Side-chain changes in a nanobody against an Acinetobacter BLUF protein

The target is a BLUF domain-containing protein from Acinetobacter shaoyimingii: MLYQFCYCSTASTKPPEIFDDLRSILTEAYHFNHYHEISGVLYYADGYFFQCVEGEKQHLDQLVEKLKKDQRHKDLKFYGFKIIAERNFAAWKMKYVARHSEIKTYLSDLGFDSFNLNDLDDDAIDILLDILIKADDQPLKSPD

The starting binder is a 112-residue nanobody: EVQLVESGGGLVQAGGSLRLSCVASGIDIEDLYMAWYRQPPGNERDWVATIGAGATWYADSVKGRFTVSRDNAKNTLYLQMNSLEPEDTATYYCWDFPTDIWGQGTLVTVSS

Predicted structure:
Amino acid sequence: MLYQFCYCSTASTKPPEIFDDLRSILTEAYHFNHYHEISGVLYYADGYFFQCVEGEKQHLDQLVEKLKKDQRHKDLKFYGFKIIAERNFAAWKMKYVARHSEIKTYLSDLGFDSFNLNDLDDDAIDILLDILIKADDQPLKSPD
Amino acid sequence: EVQLVESGGGLVQAGGSLRLSCVASGIDIEDLYMAWYRQPPGNERDWVATIGAGATWYADSVKGRFTVSRDNAKNTLYLQMNSLEPEDTATYYCWDFPTDIWGQGTLVTVSS
């Protein structure tokens, strides 16, 4: 049975340090997700994270425990698990969405002036997820 | 192929101003995280400034003197440098996340 969960959080670091964190998060997520047949998307904007992941419940439970211990973010808000019929991010181990303008416009239309997603309700999160599903990815270049 | 090409460097007297440009090709820089770094002669590369989704960040040594900006229509990142000091002498590089590619740099020399 295929499950999905989303969460948002606050990054623990700022530029320039945040980019080392992002690189390490994406590298670790690729490895973990590959091994556990997880797929997902990561979004970072101006101090805030959003992530959605898909897979088997037991592997997603492991990931939740890892996320709770990860010092690279704080103020975690989990939107709970839901059952899904098919993967939204099947082509990726972890899709990275680098573009901000559509999400910025969406948040502005809701009356928000930052990328802090903590106050979004479930319907707003579903729309955010649809934007991320349709967005182009930006491949992460590995050093060496 | 993604390329970043810096320009606008040169010799300038202390107290002067200079605007650096970084023209990107092979990638649309709109809404990407982009940064300026500099490497003083014989030293390591230091972070200068970052532009993000709606915010900018600056190293303490340049805060109030330098401004990072971009022109999406020209696919170009800028660094406006005012009140230049001899300590600002360096090769300046632009950089983006996540491509993690550097240009060849543009040399800024600030004479006393």

The target's site includes a hydrophobic patch around Pro15, Phe19, Leu22 and Tyr96, with Arg23 nearby. It also takes in acidic Asp46, Phe115, a largely polar stretch from Arg99 to Lys104, and a tail from Gln138 to Lys141. Numbering is sequential along each chain and follows no antibody scheme. All structures and outcomes here are computed predictions, not laboratory measurements.

The first mutant changes binder proline 98 to alanine and isoleucine 101 to lysine, both in CDR3. The proline rests on target Tyr96, Gln138 and Leu140, and the isoleucine on Lys141. Predicted binding is essentially unchanged, so the start remains the running best. Ala98 keeps the Gln138 contact and forms a backbone hydrogen bond with target Lys141, which may offset the lost packing. Lys101 finds no steady partner.

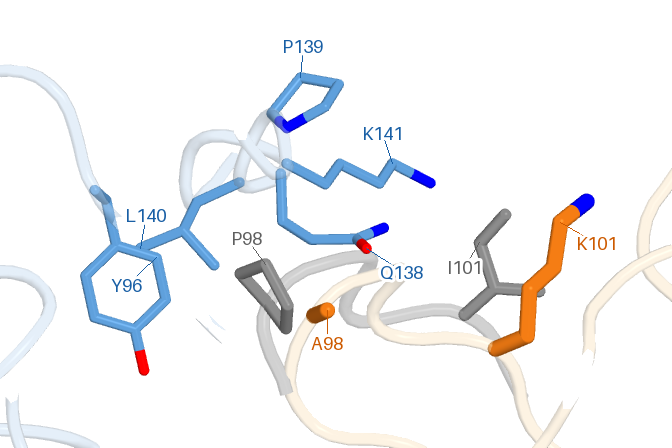
Proline 98 to alanine and isoleucine 101 to lysine near target Tyr96, Gln138 and Lys141, with old side chains gray, new ones orange and target residues blue. Only one of the repeated predictions is pictured each time, with dashes for its possible hydrogen bonds; the discussion ignores those that don't recur across predictions.

The second mutant changes binder isoleucine 27 to glutamate and glycine 54 to tyrosine. The isoleucine only grazes target Arg99 and Gln138, while the glycine backbone hydrogen-bonds to Asp46. The modelled interaction stays about as strong, and neither change is kept. Glu27 forms a salt bridge with target Arg99, and Tyr54 lies against target Lys104 and residues 113 to 115. Binder Asp28 and Glu30 lose their backbone bonds to Arg99, perhaps cancelling these gains.

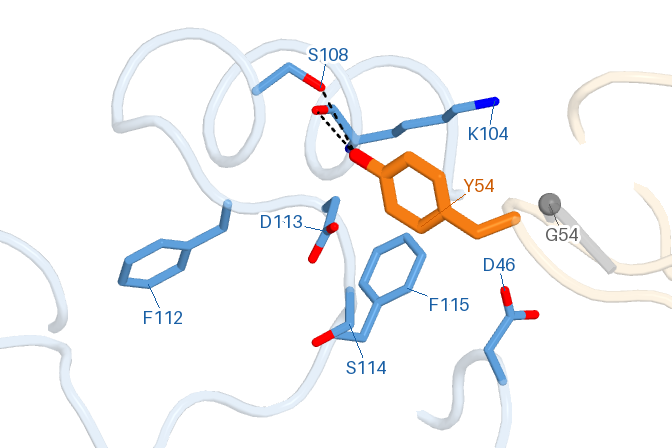
Glycine 54 to tyrosine near target Asp46, Lys104 and Phe115.

In CDR2, the third mutant changes alanine 53 to proline and glycine 54 to threonine. Both old backbones hydrogen-bond to target Asp46, and the alanine also bonds to Lys104 and touches His100 and Phe115. Predicted binding is improved, making this the running best. Pro53 rests on target His100, while Thr54 hydrogen-bonds to Asp46 and touches Lys104. Several contacts disappear, so the benefit may come from a stiffer loop, though neither change is tested alone.

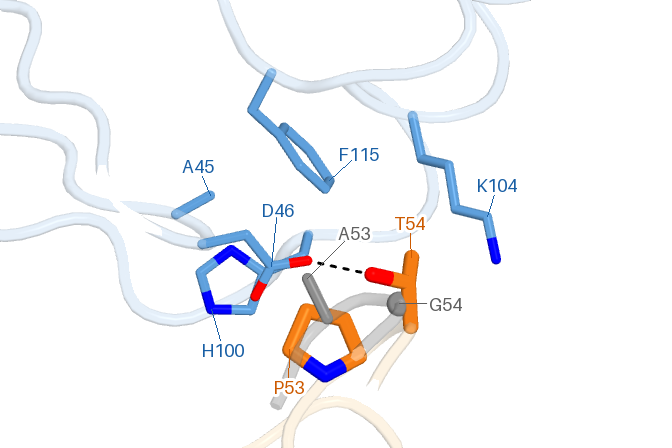
Alanine 53 to proline and glycine 54 to threonine near target Asp46, His100 and Lys104.

Next come binder aspartate 31 to tyrosine and aspartate 100 to serine. Asp31 touches target Arg99 and hydrogen-bonds to His100 and Ser101, and Asp100 forms a salt bridge with target Arg23. The modelled interaction gets much weaker, and the mutant is dropped. The binder cannot be placed reliably, so its contacts are unknown. Removing two acids that face basic parts of the target is a plausible cause.

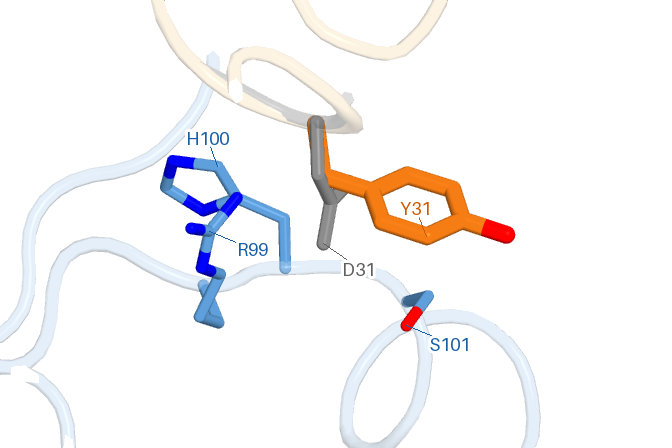
Aspartate 31 to tyrosine, laid onto the earlier pose, near target Arg99, His100 and Ser101.

The fifth mutant changes binder proline 53 to histidine and aspartate 100 to tryptophan. The proline touches target His100, and the aspartate pairs with Arg23. Predicted binding is reduced, and the running best stands. His53 hydrogen-bonds to target Asp46 and His100, while Trp100 lies against Phe19, Arg23 and Pro143. These additions may not repay the loss of the salt bridge and of CDR1 contacts with target Ala98 and Arg99.

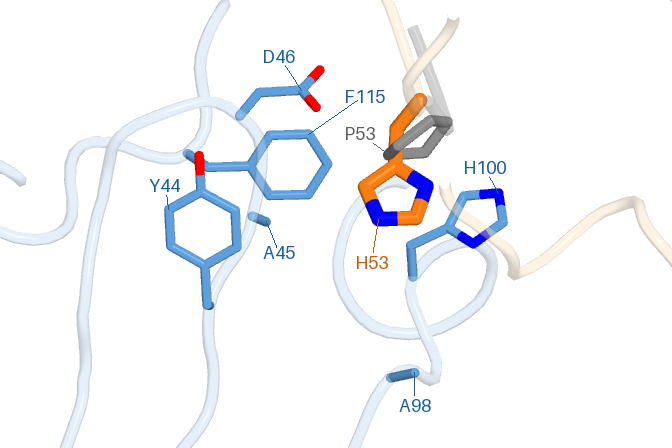
Proline 53 to histidine near target Asp46, His100 and Phe115.

The sixth mutant changes binder leucine 32 to tyrosine and proline 98 to tyrosine. The leucine contacts target Ala98 and Arg99, and the proline contacts Tyr96, Ala98 and Leu140. Predicted binding is sharply reduced, so both changes are discarded. Tyr32 touches only target Ala98, while Tyr98 keeps the proline's partners and adds a bond to the Gln138 backbone. CDR1 loses contacts with target Arg99 and His100, suggesting that the added bulk unsettles this loop.

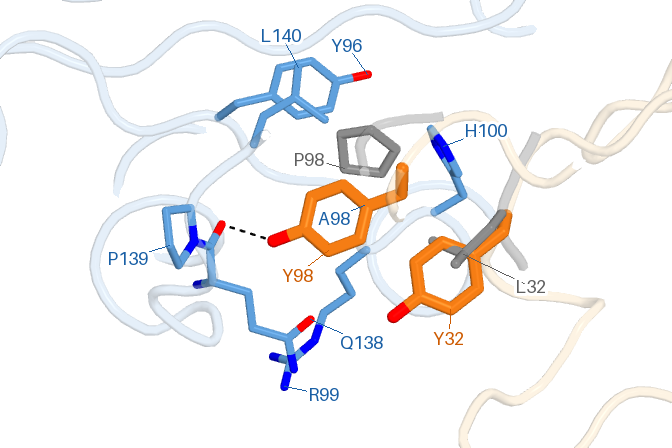
Leucine 32 to tyrosine and proline 98 to tyrosine near target Tyr96, Ala98, Arg99 and Gln138.

Binder tyrosine 33 to leucine is then paired with phenylalanine 97 to tyrosine. Tyr33 touches target Phe19, Tyr44 and His100 and hydrogen-bonds to Asp46, while Phe97 sits against target Phe19, Leu22 and Tyr96. The modelled interaction becomes far weaker, and the pair is rejected. No dependable pose emerges. Leucine cannot make the old side-chain hydrogen bonds, and a hydroxyl at 97 may be costly to bury in a hydrophobic patch.

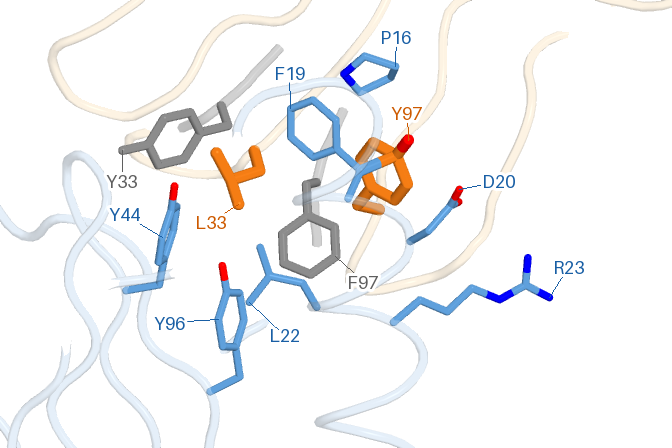
Tyrosine 33 to leucine and phenylalanine 97 to tyrosine, with target Phe19, Leu22, Tyr44 and Tyr96.

The eighth mutant changes binder tyrosine 33 to aspartate and tryptophan 57 to tyrosine. Tyr33 has the contacts just described, and Trp57 leans on target Pro15. The modelled interaction gets stronger, and both changes enter the running best. Asp33 gives up target Tyr44 and Asp46 but still touches Phe19 and now hydrogen-bonds to His100. Tyr57 stays on Pro15. A carboxylate is a good partner for histidine, which may explain the gain, although either change could be responsible.

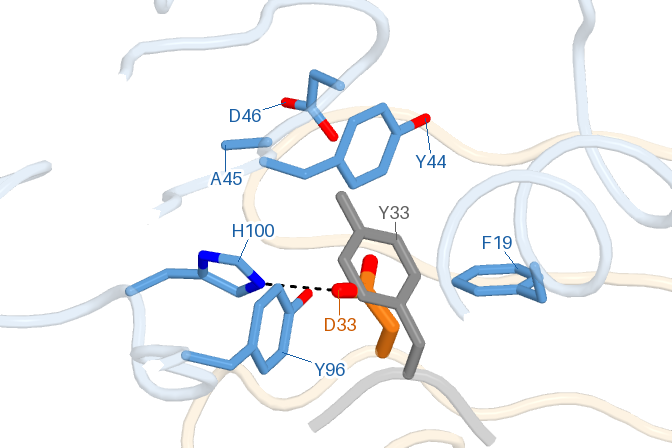
Tyrosine 33 to aspartate near target Phe19, Asp46 and His100.

The ninth mutant changes binder aspartate 28 to leucine and glycine 52 to asparagine. The aspartate's backbone bonds to target Arg99, and the glycine just brushes Asp46. Predicted binding is greatly reduced, and neither change survives. The pose is too uncertain to show why, but position 52 may lack room for a side chain.

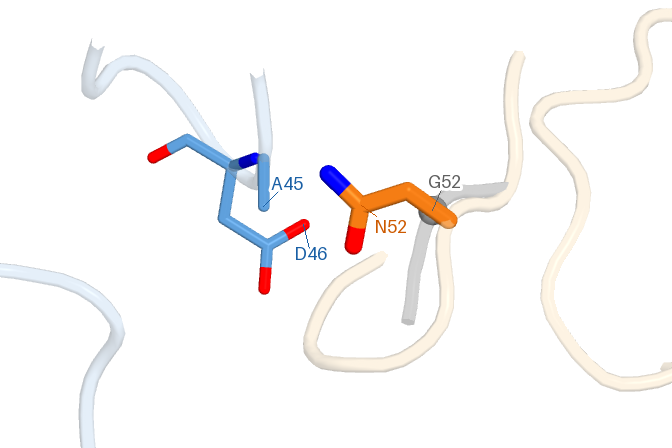
Glycine 52 to asparagine, laid onto the earlier pose, near target Ala45 and Asp46.

Back in CDR3, the tenth mutant changes proline 98 to serine and aspartate 100 to leucine. The proline now touches target Ala98 and Gln138, while the aspartate pairs with Arg23 and touches Lys141. The modelled interaction is much weaker, leaving the running best in place. The binder adopts a different pose, with Ser98 hardly engaged and Leu100 against target Leu26 and Tyr30. Losing both a rigid residue and a charge pair may free the loop from its seat.

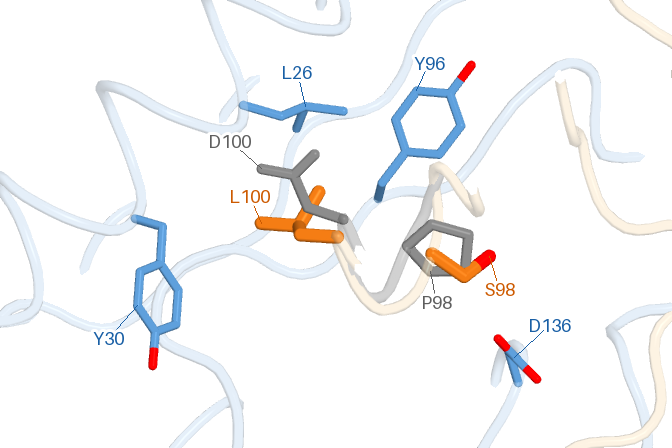
Proline 98 to serine and aspartate 100 to leucine near target Leu26, Tyr30 and Tyr96, with the old binder laid onto the new pose.

The eleventh mutant changes binder proline 53 to histidine and tyrosine 57 to isoleucine. Here the proline contacts target Asp46, His100 and Phe115 and bonds through its backbone to Lys104, and the tyrosine rests on Pro15. Predicted binding is strongly reduced, and the mutant is set aside. His53 adds packing against target Ala45 and Lys104 but loses the backbone bond, while Ile57 still reaches Pro15. These small differences do not explain so large a drop.

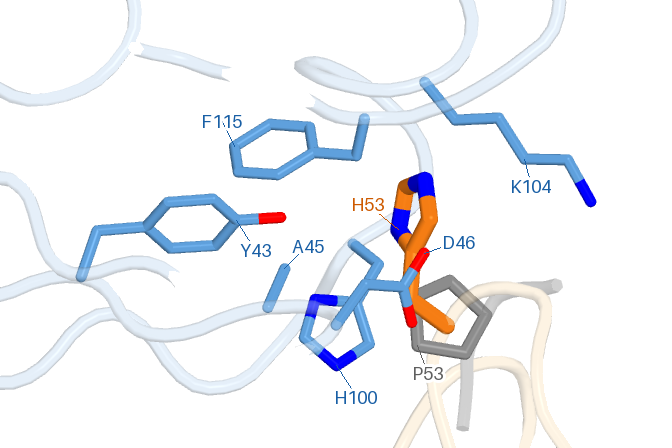
Proline 53 to histidine near target Ala45, Asp46, His100 and Lys104.

Binder threonine 50 to phenylalanine comes next, with aspartate 100 to glutamate. The threonine touches target Pro15 and Phe19, and the aspartate meets Arg23 and Lys141. Predicted binding is about the same, so the changes are not carried forward. Phe50 keeps both partners and Glu100 preserves the salt bridge to target Arg23, which probably explains why the pair is tolerated.

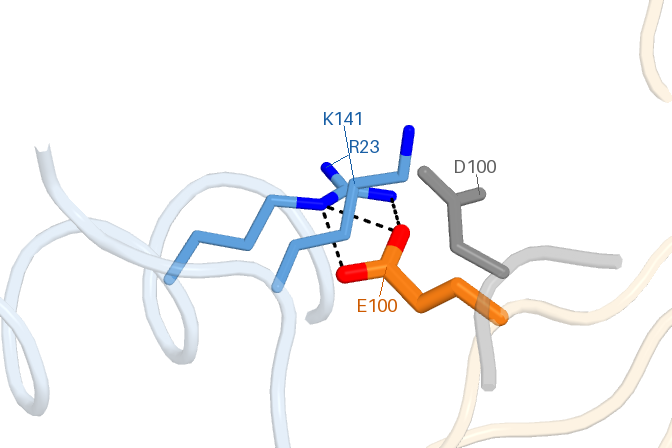
Aspartate 100 to glutamate near target Arg23 and Lys141.

The thirteenth mutant changes binder aspartate 28 to asparagine and proline 53 to tyrosine. The aspartate's backbone bonds to target Arg99, and the proline sits among Asp46, His100, Lys104 and Phe115. Predicted binding is improved, giving a new running best. Asn28 keeps the backbone bond. Tyr53 retains the proline's partners, extends to target Ala45, Ile103 and Ser114, and adds a backbone bond to Asp46. Binder Asp31 also gains a salt bridge with target Lys104. Fuller packing by the tyrosine is a likely contributor, though its effect is not separated from the asparagine's.

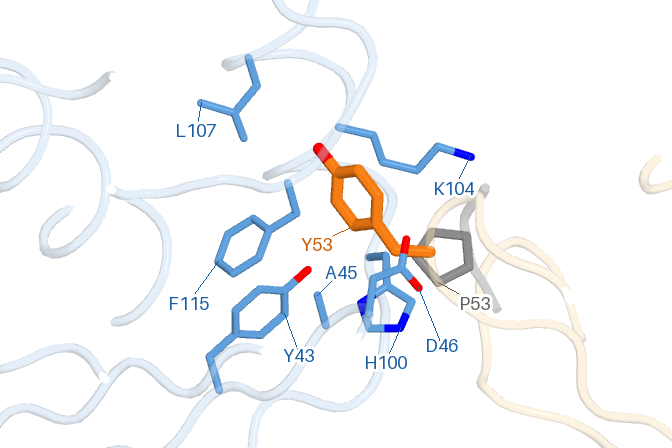
Proline 53 to tyrosine near target Ala45, Asp46, His100, Lys104 and Phe115.

The fourteenth mutant changes binder threonine 50 to valine and tyrosine 53 to glutamate. The threonine lies on target Pro15 and Phe19, and the tyrosine occupies the pocket around Asp46, Ile103 and Phe115. The modelled interaction gets far weaker, and both changes are dropped. Val50 keeps the same partners, but Glu53 packs only against target Lys104 and brings its negative charge close to Asp46. Repulsion and lost packing are the likely costs.

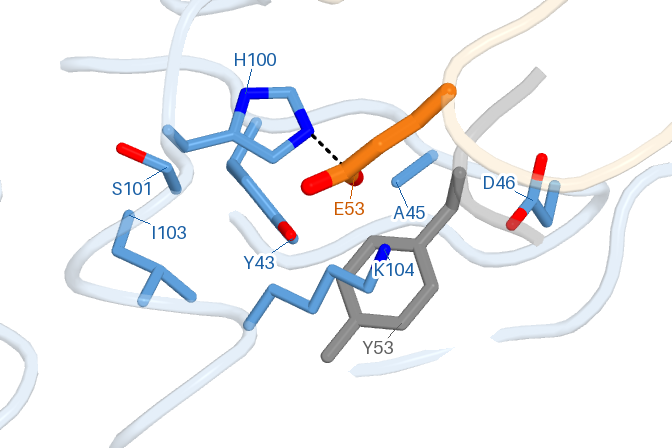
Tyrosine 53 to glutamate near target Asp46, Ile103 and Lys104.

Another mutant changes binder aspartate 31 to glutamine and threonine 50 to leucine. The aspartate hydrogen-bonds to target His100 and Ser101 and pairs with Lys104, while the threonine contacts Pro15 and Phe19. Predicted binding is greatly reduced, so the running best holds. Leu50 keeps both contacts, but Gln31 only skims target Ala98 and Arg99, and binder Asp33 loses its hold on His100. The collapse of this polar network probably accounts for much of the drop.

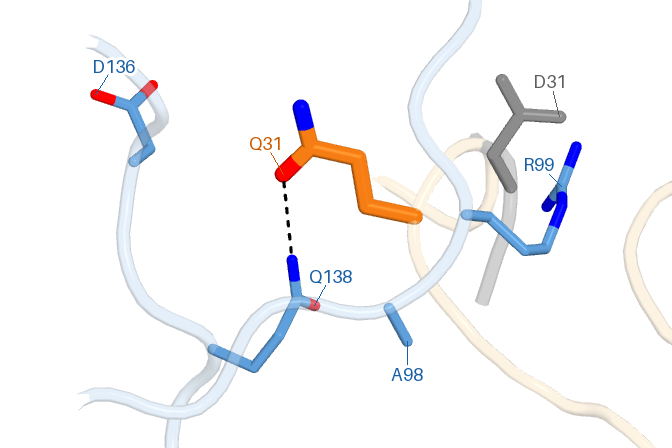
Aspartate 31 to glutamine near target Ala98 and Arg99, with the old binder laid onto the new pose.

The sixteenth mutant restores two starting residues, changing binder aspartate 33 to tyrosine and threonine 54 to glycine. The aspartate touches target Phe19 and bonds to His100, and the threonine bonds to Asp46 through both backbone and side chain. The modelled interaction is much weaker, and the reversal is not kept. Tyr33 regains target Tyr44 and Asp46 but leaves His100, and Gly54 retains only the backbone bond. One or both of the lost side-chain bonds may matter in this setting.

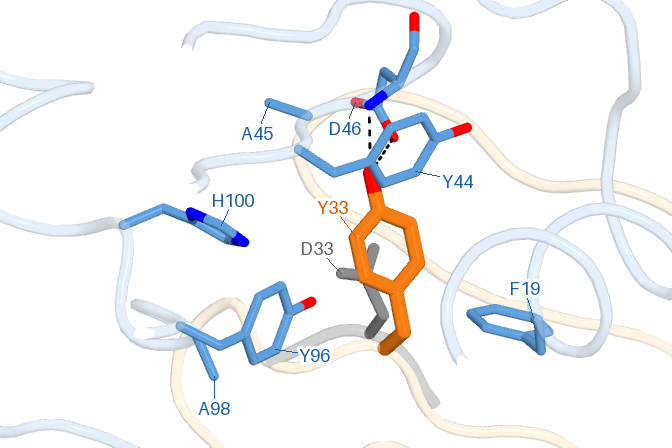
Aspartate 33 to tyrosine near target Phe19, Tyr44, Asp46 and His100.

The best design overall is the thirteenth mutant, with a confidently modelled interface and predicted binding much improved over the start. It carries aspartate 28 to asparagine, tyrosine 33 to aspartate, alanine 53 to tyrosine, glycine 54 to threonine and tryptophan 57 to tyrosine.

Its sequence is: EVQLVESGGGLVQAGGSLRLSCVASGINIEDLDMAWYRQPPGNERDWVATIGYTATYYADSVKGRFTVSRDNAKNTLYLQMNSLEPEDTATYYCWDFPTDIWGQGTLVTVSS

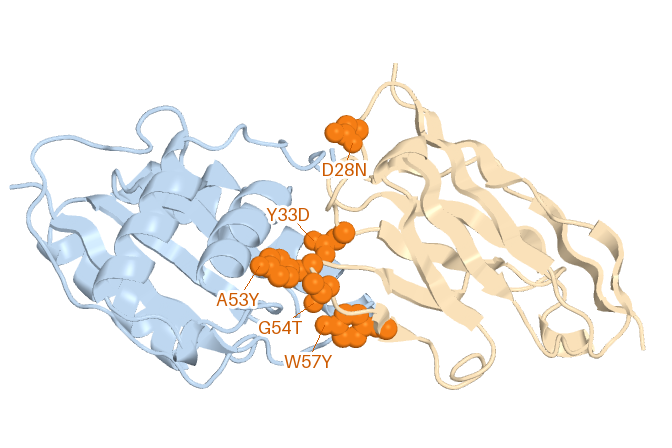
The whole final complex, with the target pale blue, the binder pale orange and side chains that differ from the start as orange spheres.

Because the changes come in pairs, preferences at single positions remain inferences. In CDR1, the predictions favor short acids: Asp31 facing target Ser101 and Lys104, and Asp33 facing His100, with Leu32 between them against target Ala98 and Arg99. In CDR2 they favor glycine at 52, tyrosine at 53 to fill the pocket beside target Phe115, and threonine at 54 as a neutral hydrogen-bond partner for Asp46.

Over the target's hydrophobic patch, the favored design keeps aromatic binder residues: Trp47 and Tyr57 on Pro15, and Trp95 and Phe97 on Phe19. Binder position 50 accepts threonine or phenylalanine, position 98 proline or alanine, and position 100 either acid opposite target Arg23.

The predictions argue against histidine or glutamate at binder position 53, against replacing the acids at 31 or 100, and against adding bulk at 32 and 98 together. They also caution against judging a change by its new contacts alone, since larger side chains here often gain partners while CDR1 loses some of its own.